# Mutating a minibinder against a metal ABC transporter ATP-binding protein

The target is a metal ABC transporter ATP-binding protein.

Target sequence: MAYMAQREAIEWDFPVSVWETVMGGRYGHMRNDPLWRRLLPSRWYDSRHGEAVKSALDAVDMLALAKRPIGKLSGGQKKRVLLARTLAQQADILLLDQPLAGVDPPSERLILDVLAGEREAGRTVIMVTHDMPGARRYVDHVVLIDRFIRGIGSPDEMLSDAKLAELAVSSTEQSENDVQVDKASPLTAAQG

Starting minibinder: QDSEEEIVEAILELLERLFDSSKGRRVFILIMNEGDDDDDLIFKILIEVQERLQELIRRRRRRR

Predicted complex (target, then binder):
């Protein structure tokens, strides 16, 4: 299982390359290697991990920038690098905490395409978000949470205008009774 | 809290059903958090789901 946190403890100002950052996803595999393999020449040891990093960087369209320091990346490129590090783990299950937060539209589309590709490759993808991004057409199941489960079902059912309107009424009754009368709720404006 | 455990159980029940189906592993699940409290609740849920999901996967691998 691979986990992509909302906030990674990465020093973006450090002179670390894109390649080196994504190689961090191989650390667990390196710890599990037998000692005799760790004693091999670096070209033997790096070939398996290097292929995983190359494949992950290629998937997020960052391979050409592999030597670039991470401090010089845009916000969208930083998210692509974080996703690539997660992909480099080569896990059967991807659990991603707000991978689309703060990214530009081209990066959002690429991240969703990559995650859909991982699903098509036979993996389980679980993504957490606060917003309804352009993800509606990519996902198979939706779990709605507002302090407790509000619904589980298809994206067409769970993200319909009727369902979102139902949640807005319930939320107004439970939390307070003041702000929702303006119909400015992001929930009612969200349409995929 | 009690809502945390209920959310975790519901997510794991969904995953278990999906893993039993013919397409179970080829799935893209969106967890959408509408609440204000939020990052702390979601973090606790994700940690618990991660731990219990690893056990679920290990159990299924031993069946074959």
């Amino acid at each position: 299982m691979a986990y992509m946190a909302q906030r990674e403890a990465i020093e973006w100002d450090f002179p670390v390359s894109v390649w080196e950052t994504v190689m961090g996803g191989r650390y667990g595999h390196m710890r599990n290697d037998p000692l005799w393999r760790r004693l091999l020449p670096s070209r033997w040891y790096d070939s398996r991990h290097g292929e995983a990093v190359k494949s992950a960087l290629d998937a997020v369209d960052m391979l050409a920038l592999a030597k670039r320091p991470i401090g010089k990346l845009s916000g969208g490129q930083k998210k692509r690098v974080l996703l690539a590090r997660t992909l480099a783990q080569q896990a059967d299950i991807l659990l991603l905490d707000q991978p689309l937060a703060g990214v530009d539209p081209p990066s959002e589309r690429l991240i969703l395409d990559v995650l859909a590709g991982e699903r098509e490759a036979g993996r389980t993808v679980i993504m957490v978000t606060h917003d309804m991004p352009g993800a509606r057409r990519y996902v198979d199941h939706v779990v709605l949470i507002d302090r407790f489960i509000r619904g589980i079902g298809s994206p067409d059912e769970m993200l319909s205008d009727a369902k979102l309107a139902e949640l807005a009424v319930s939320s107004t009754e439970q939390s307070e009774n003041d702000v929702q009368v303006d119909k400015a709720s992001p929930l009612t404006a969200a349409q995929g | 809290q009690d809502s945390e455990e209920e959310i975790v159980e519901a997510i794991l029940e969904l995953l278990e059903r999906l893993f039993d189906s013919s397409k179970g592993r080829r799935v893209f699940i969106l967890i959408m958090n509408e609440g204000d409290d939020d990052d702390d609740l979601i973090f606790k849920i994700l940690i618990e789901v991660q731990e219990r999901l690893q056990e679920l996967i290990r159990r299924r691998r031993r069946r074959r």

Every structure here is predicted, and every verdict on binding is computed from those structures rather than measured.

## Step 1: V27→K, L30→A, E34→L

This variant is more likely to bind, by the model, and becomes the running best. All three mutations lie in or beside the binder's strand, which pairs with target strands on both sides. A30 keeps the backbone hydrogen bonds to target H141 and V143 while touching less of the target than leucine did. K27 gains a backbone hydrogen bond to target D140, and L34 removes an acid beside target D146. Less crowding or less repulsion could explain the gain.

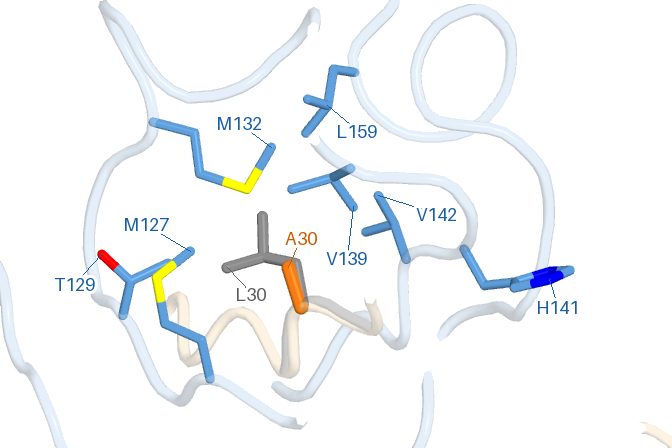
L30→A near target M127, M132 and V139, with the old side chain gray, the new one orange and target residues blue. Here and below, any dashes link polar atoms that lie close in one sampled model; the text follows the consensus of the predictions, so the two can differ.

## Step 2: L14→Y, M32→K, N33→L

The trio is predicted to be deleterious. Y14 adds contact with target V143, and L33 with target V128 and I145. On the strand, however, K32 puts a charge among target M132, L144 and L159, a cost that its hydrogen bond to the target's H130 backbone may not repay.

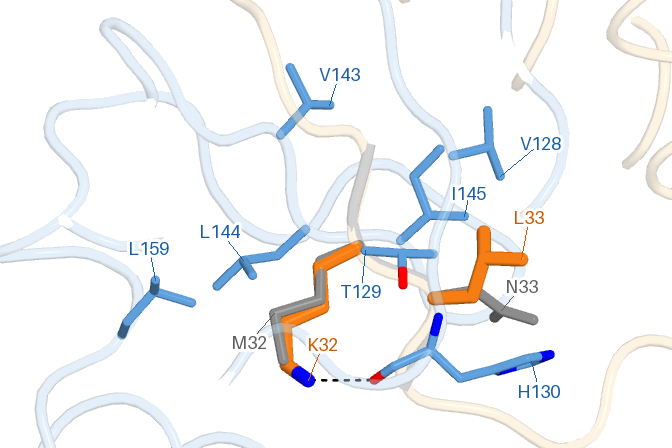
M32→K and N33→L amid target V128, H130, L144 and L159.

## Step 3: E6→T, D39→G, I45→F

The design ranks lower. These helical positions have little or no target contact before or after, so contacts explain little. Glycine at 39 may weaken the binder's second helix.

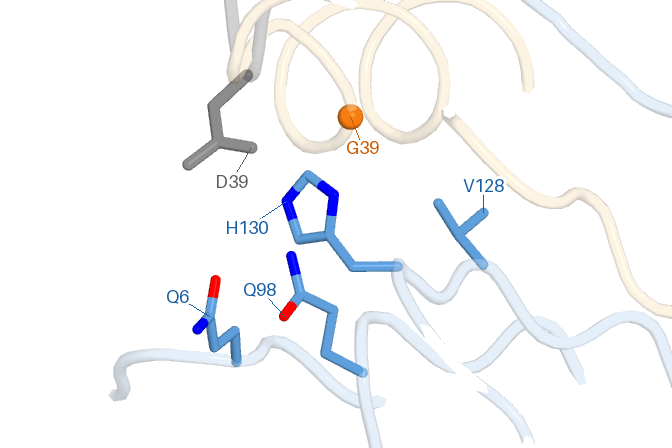
D39→G near target Q6, Q98 and H130.

## Step 4: R26→P, N33→L, F43→H

By the model, binding becomes less likely. In the loop before the strand, proline gives up R26's salt bridge to target D140 and backbone hydrogen bond to target H141. L33 again reaches target V128 and I145, and H43 hydrogen-bonds to target Y3. Proline's rigidity could be at fault, though L33 also appears in step 2.

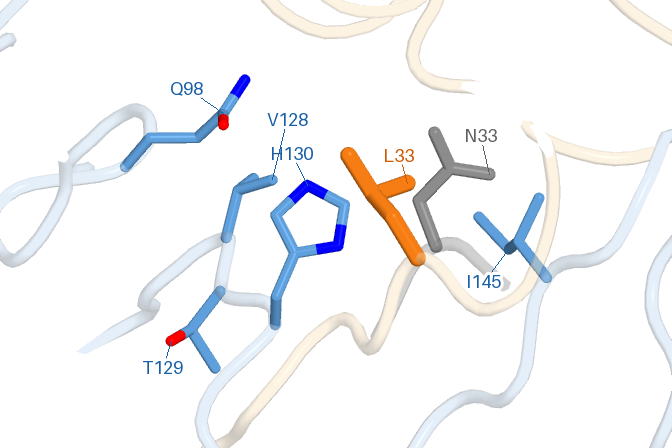
N33→L beside target V128, H130 and I145.

## Step 5: F28→H, A30→L, L53→Q

These mutations are predicted to be strongly deleterious. The strand's F28 fills a largely hydrophobic pocket, and the smaller, more polar histidine loses target A116, M127 and Y138 there. Q53 sets a polar group against target M1 and I93. L30 regains its original contacts, but they do not rescue the design.

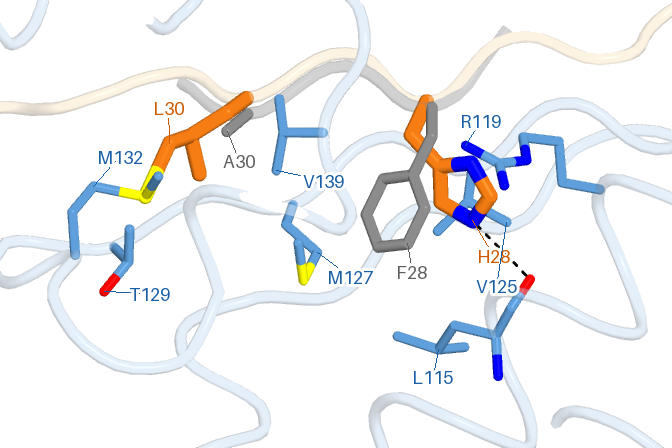
F28→H and A30→L among target L115, R119, M127 and V139.

## Step 6: L14→Y, Q50→G, Q54→I

The predicted effect is neutral, and the running best stands. On the first helix, Y14 keeps leucine's contact with target I152 and adds a hydrogen bond to target H141. On the second, G50 largely withdraws from target M1 and Y3, while I54 settles against M1. Gains and losses may cancel.

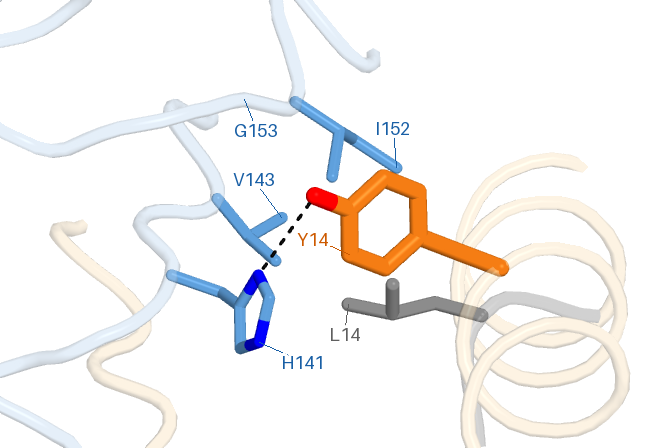
L14→Y beside target H141 and I152.

## Step 7: E6→S, F28→I, I42→M

This combination ranks lower. S6 sits clear of the target, and M42 adds contact with target I145. Like histidine, I28 keeps the backbone pairing but misses target A116, M127 and Y138, suggesting that the pocket needs a larger side chain.

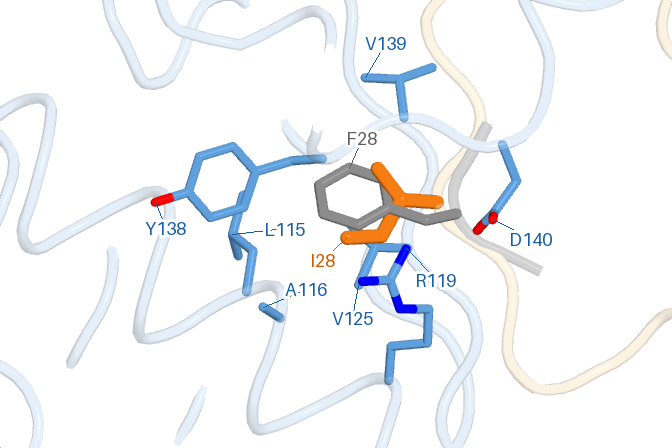
F28→I among target L115, A116, V125 and Y138.

## Step 8: L14→Y, F43→H, Q50→G

The set is predicted to be beneficial and becomes the running best. Y14 again hydrogen-bonds to target H141, and G50 only grazes the surface. Where phenylalanine brushed target Y3, H43 rests against it and forms a hydrogen bond. Compared with step 6, this design has H43 and retains Q54, so either could account for the difference.

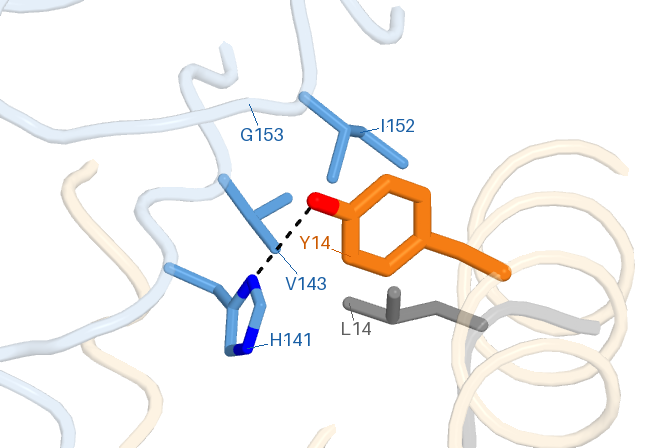
L14→Y near target H141, V143 and I152.

## Step 9: L18→M, F28→Y, A30→F

The variant is less likely to bind, by the model. M18 and Y28 preserve their predecessors' contacts, while F30 extends to target M127, T129, M132, P133 and V142. Its ring may crowd the strand, or Y28's hydroxyl may sit poorly in the pocket.

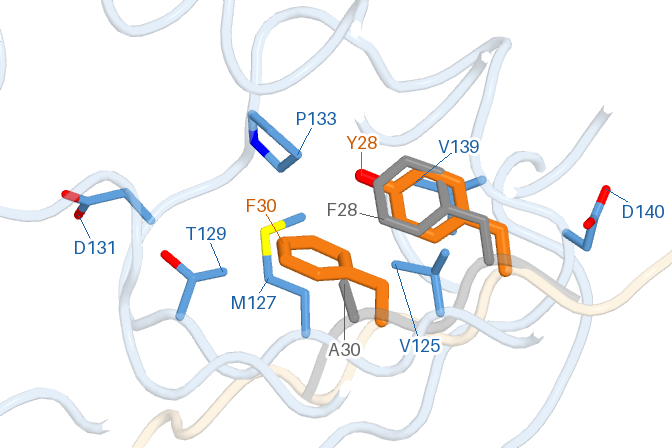
F28→Y and A30→F near target V125, M127, P133 and V139.

## Step 10: E13→D, I45→L, Q54→I

The ranking falls. D13 faces no target residue, L45 still skims target I145, and I54 adds target I93 to its contact with M1. These contacts do not explain the drop, though binder R26 also loses its salt bridge to target E120.

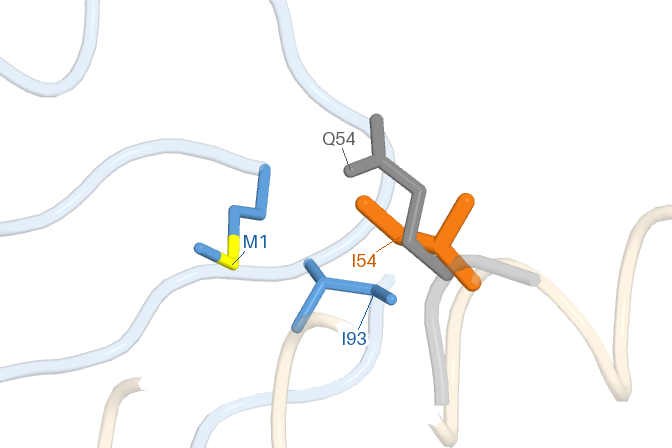
Q54→I beside target M1 and I93.

## Step 11: S3→A, I31→K, D39→N

Binding is much less likely, by the model. A3 loses contact with target F148, and N39 remains peripheral. The strand's I31 lay against target I126, V128 and V143, and lysine retains only V128 of these while reaching I145. A charge in this greasy patch is the likeliest cost.

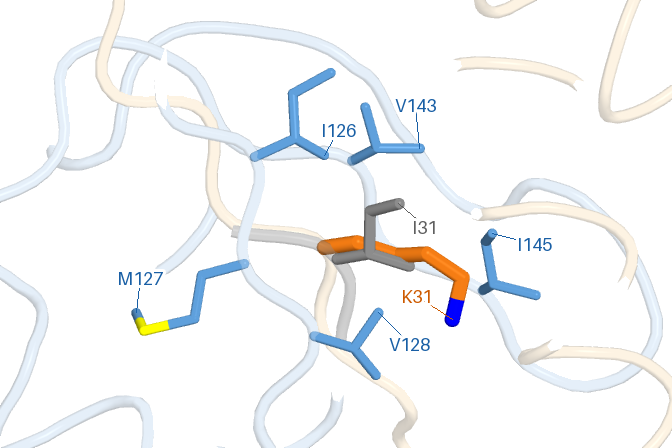
I31→K among target I126, V128, V143 and I145.

## Step 12: F28→Y, I29→T, I47→T

This design ranks far lower. Y28 keeps most of the pocket but loses target A116, and T47 still meets target Y3. T29 preserves the strand's backbone bonds yet loses target I126, which suggests that pairing needs hydrophobic support.

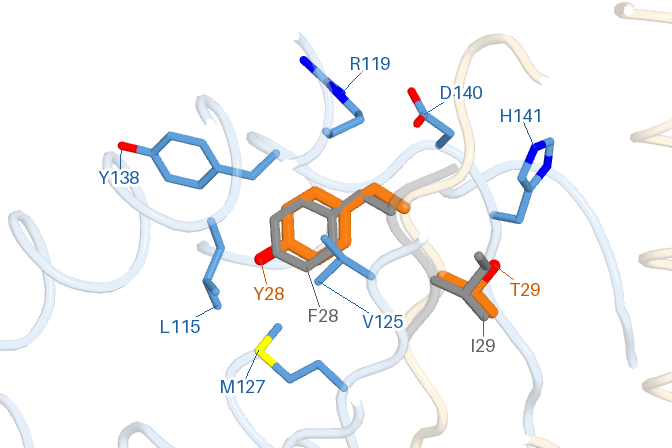
F28→Y and I29→T near target L115, V125, M127 and H141.

## Step 13: I7→T, L15→F, L53→V

Together these are predicted to be deleterious. F15 makes firmer contact with target I126, and V53 still meets target I93. On the first helix, the smaller, polar T7 loses target F148 and I149, which may outweigh the gain.

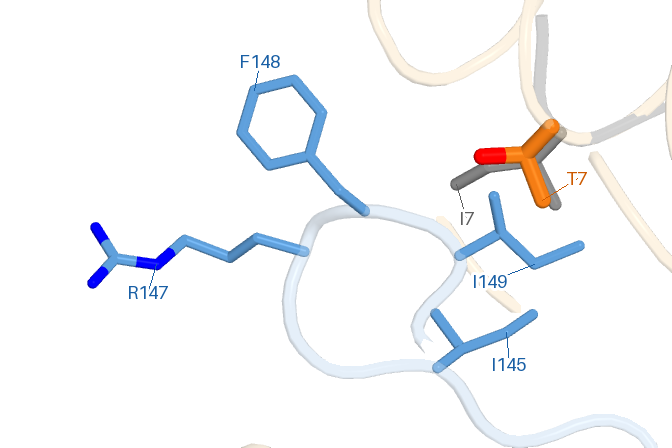
I7→T beside target I145, F148 and I149.

## Step 14: Q1→I, I7→F, I29→Y

The result ranks far below the running best. Position 1 stays away from the target, F7 loses target I145, and Y29 adds target T124. The binder's A10 and I11 lose contacts and Y14 loses its hydrogen bond, so the new rings may be displacing the first helix.

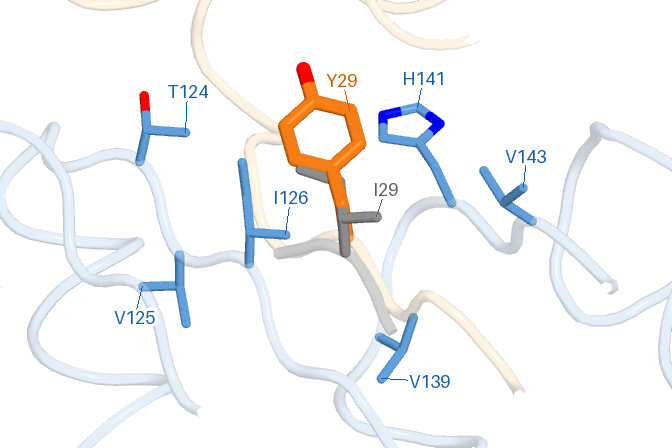
I29→Y near target T124, I126 and H141.

## Step 15: I7→W, A30→V, I47→V

The model finds this variant less likely to bind. W7 adds target R147, V30 adds target M127 and M132, and V47 stays on target Y3. Binder A10 again parts from target I149, hinting that extra bulk at 7 disturbs its neighbors.

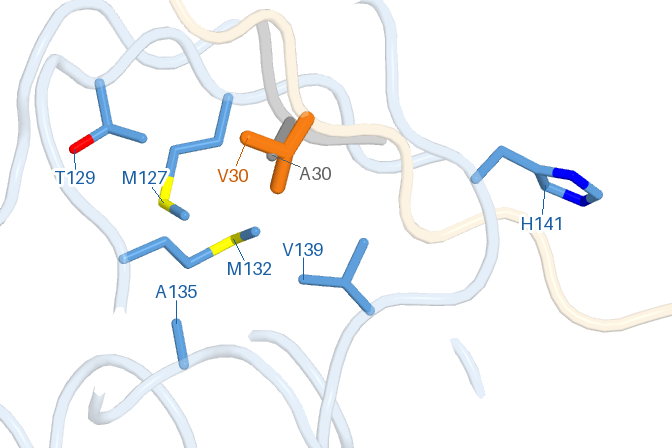
A30→V near target M127, M132 and V139.

## Step 16: R26→L, A30→G, L53→I

The ranking is about unchanged, so nothing carries forward. L26 trades salt bridges with target E120 and D140 for contact with target T124, and I53 stays on target I93. G30 loses target V139 but keeps the backbone pairing. Neither the salt bridges nor a side chain at 30 seems essential.

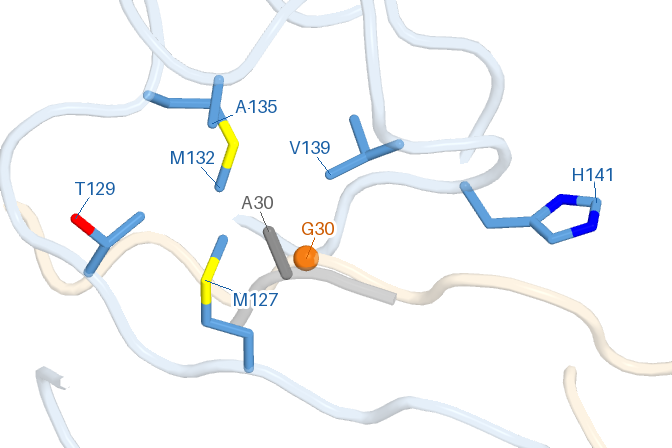
A30→G near target V139 and H141.

## What the predictions favor

The best design comes from step 8 and ranks far above the start, with a confidently predicted interface. It carries L14→Y, V27→K, L30→A, E34→L, F43→H and Q50→G.

Final sequence: QDSEEEIVEAILEYLERLFDSSKGRRKFIAIMNLGDDDDDLIHKILIEVGERLQELIRRRRRRR

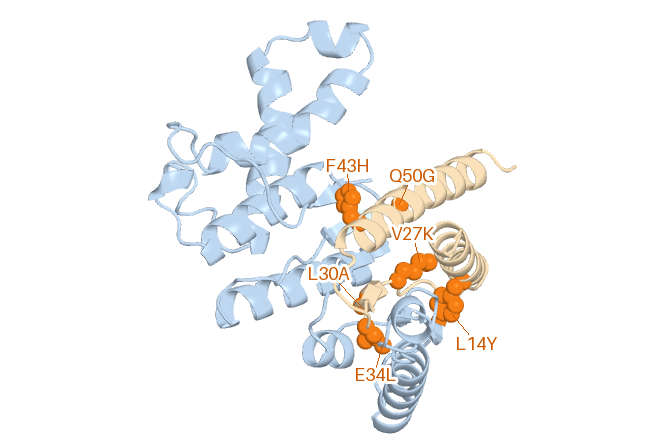
The whole final complex, with the target pale blue, the binder pale orange and the mutated side chains as orange spheres.

Because mutations came in groups, these preferences are inferences. The predictions favor a binder strand, roughly residues 28–32, paired with target V125–T129 on one side and D140–I145 on the other. They favor phenylalanine at 28 for the pocket of target L115, M127 and Y138, isoleucines at 29 and 31 over target I126, a small residue at 30, and methionine at 32 near target M132 and L159.

On the binder's helices, they favor isoleucine at 7 against target F148 and I149, and an aliphatic residue at 53 against target I93. Tyrosine at 14 and histidine at 43 appear useful together, hydrogen-bonding to target H141 and Y3 respectively.

The models argue against charged or polar replacements at the strand's hydrophobic positions, and against extra bulk at 7, 29 or 30, even when it brings new contacts.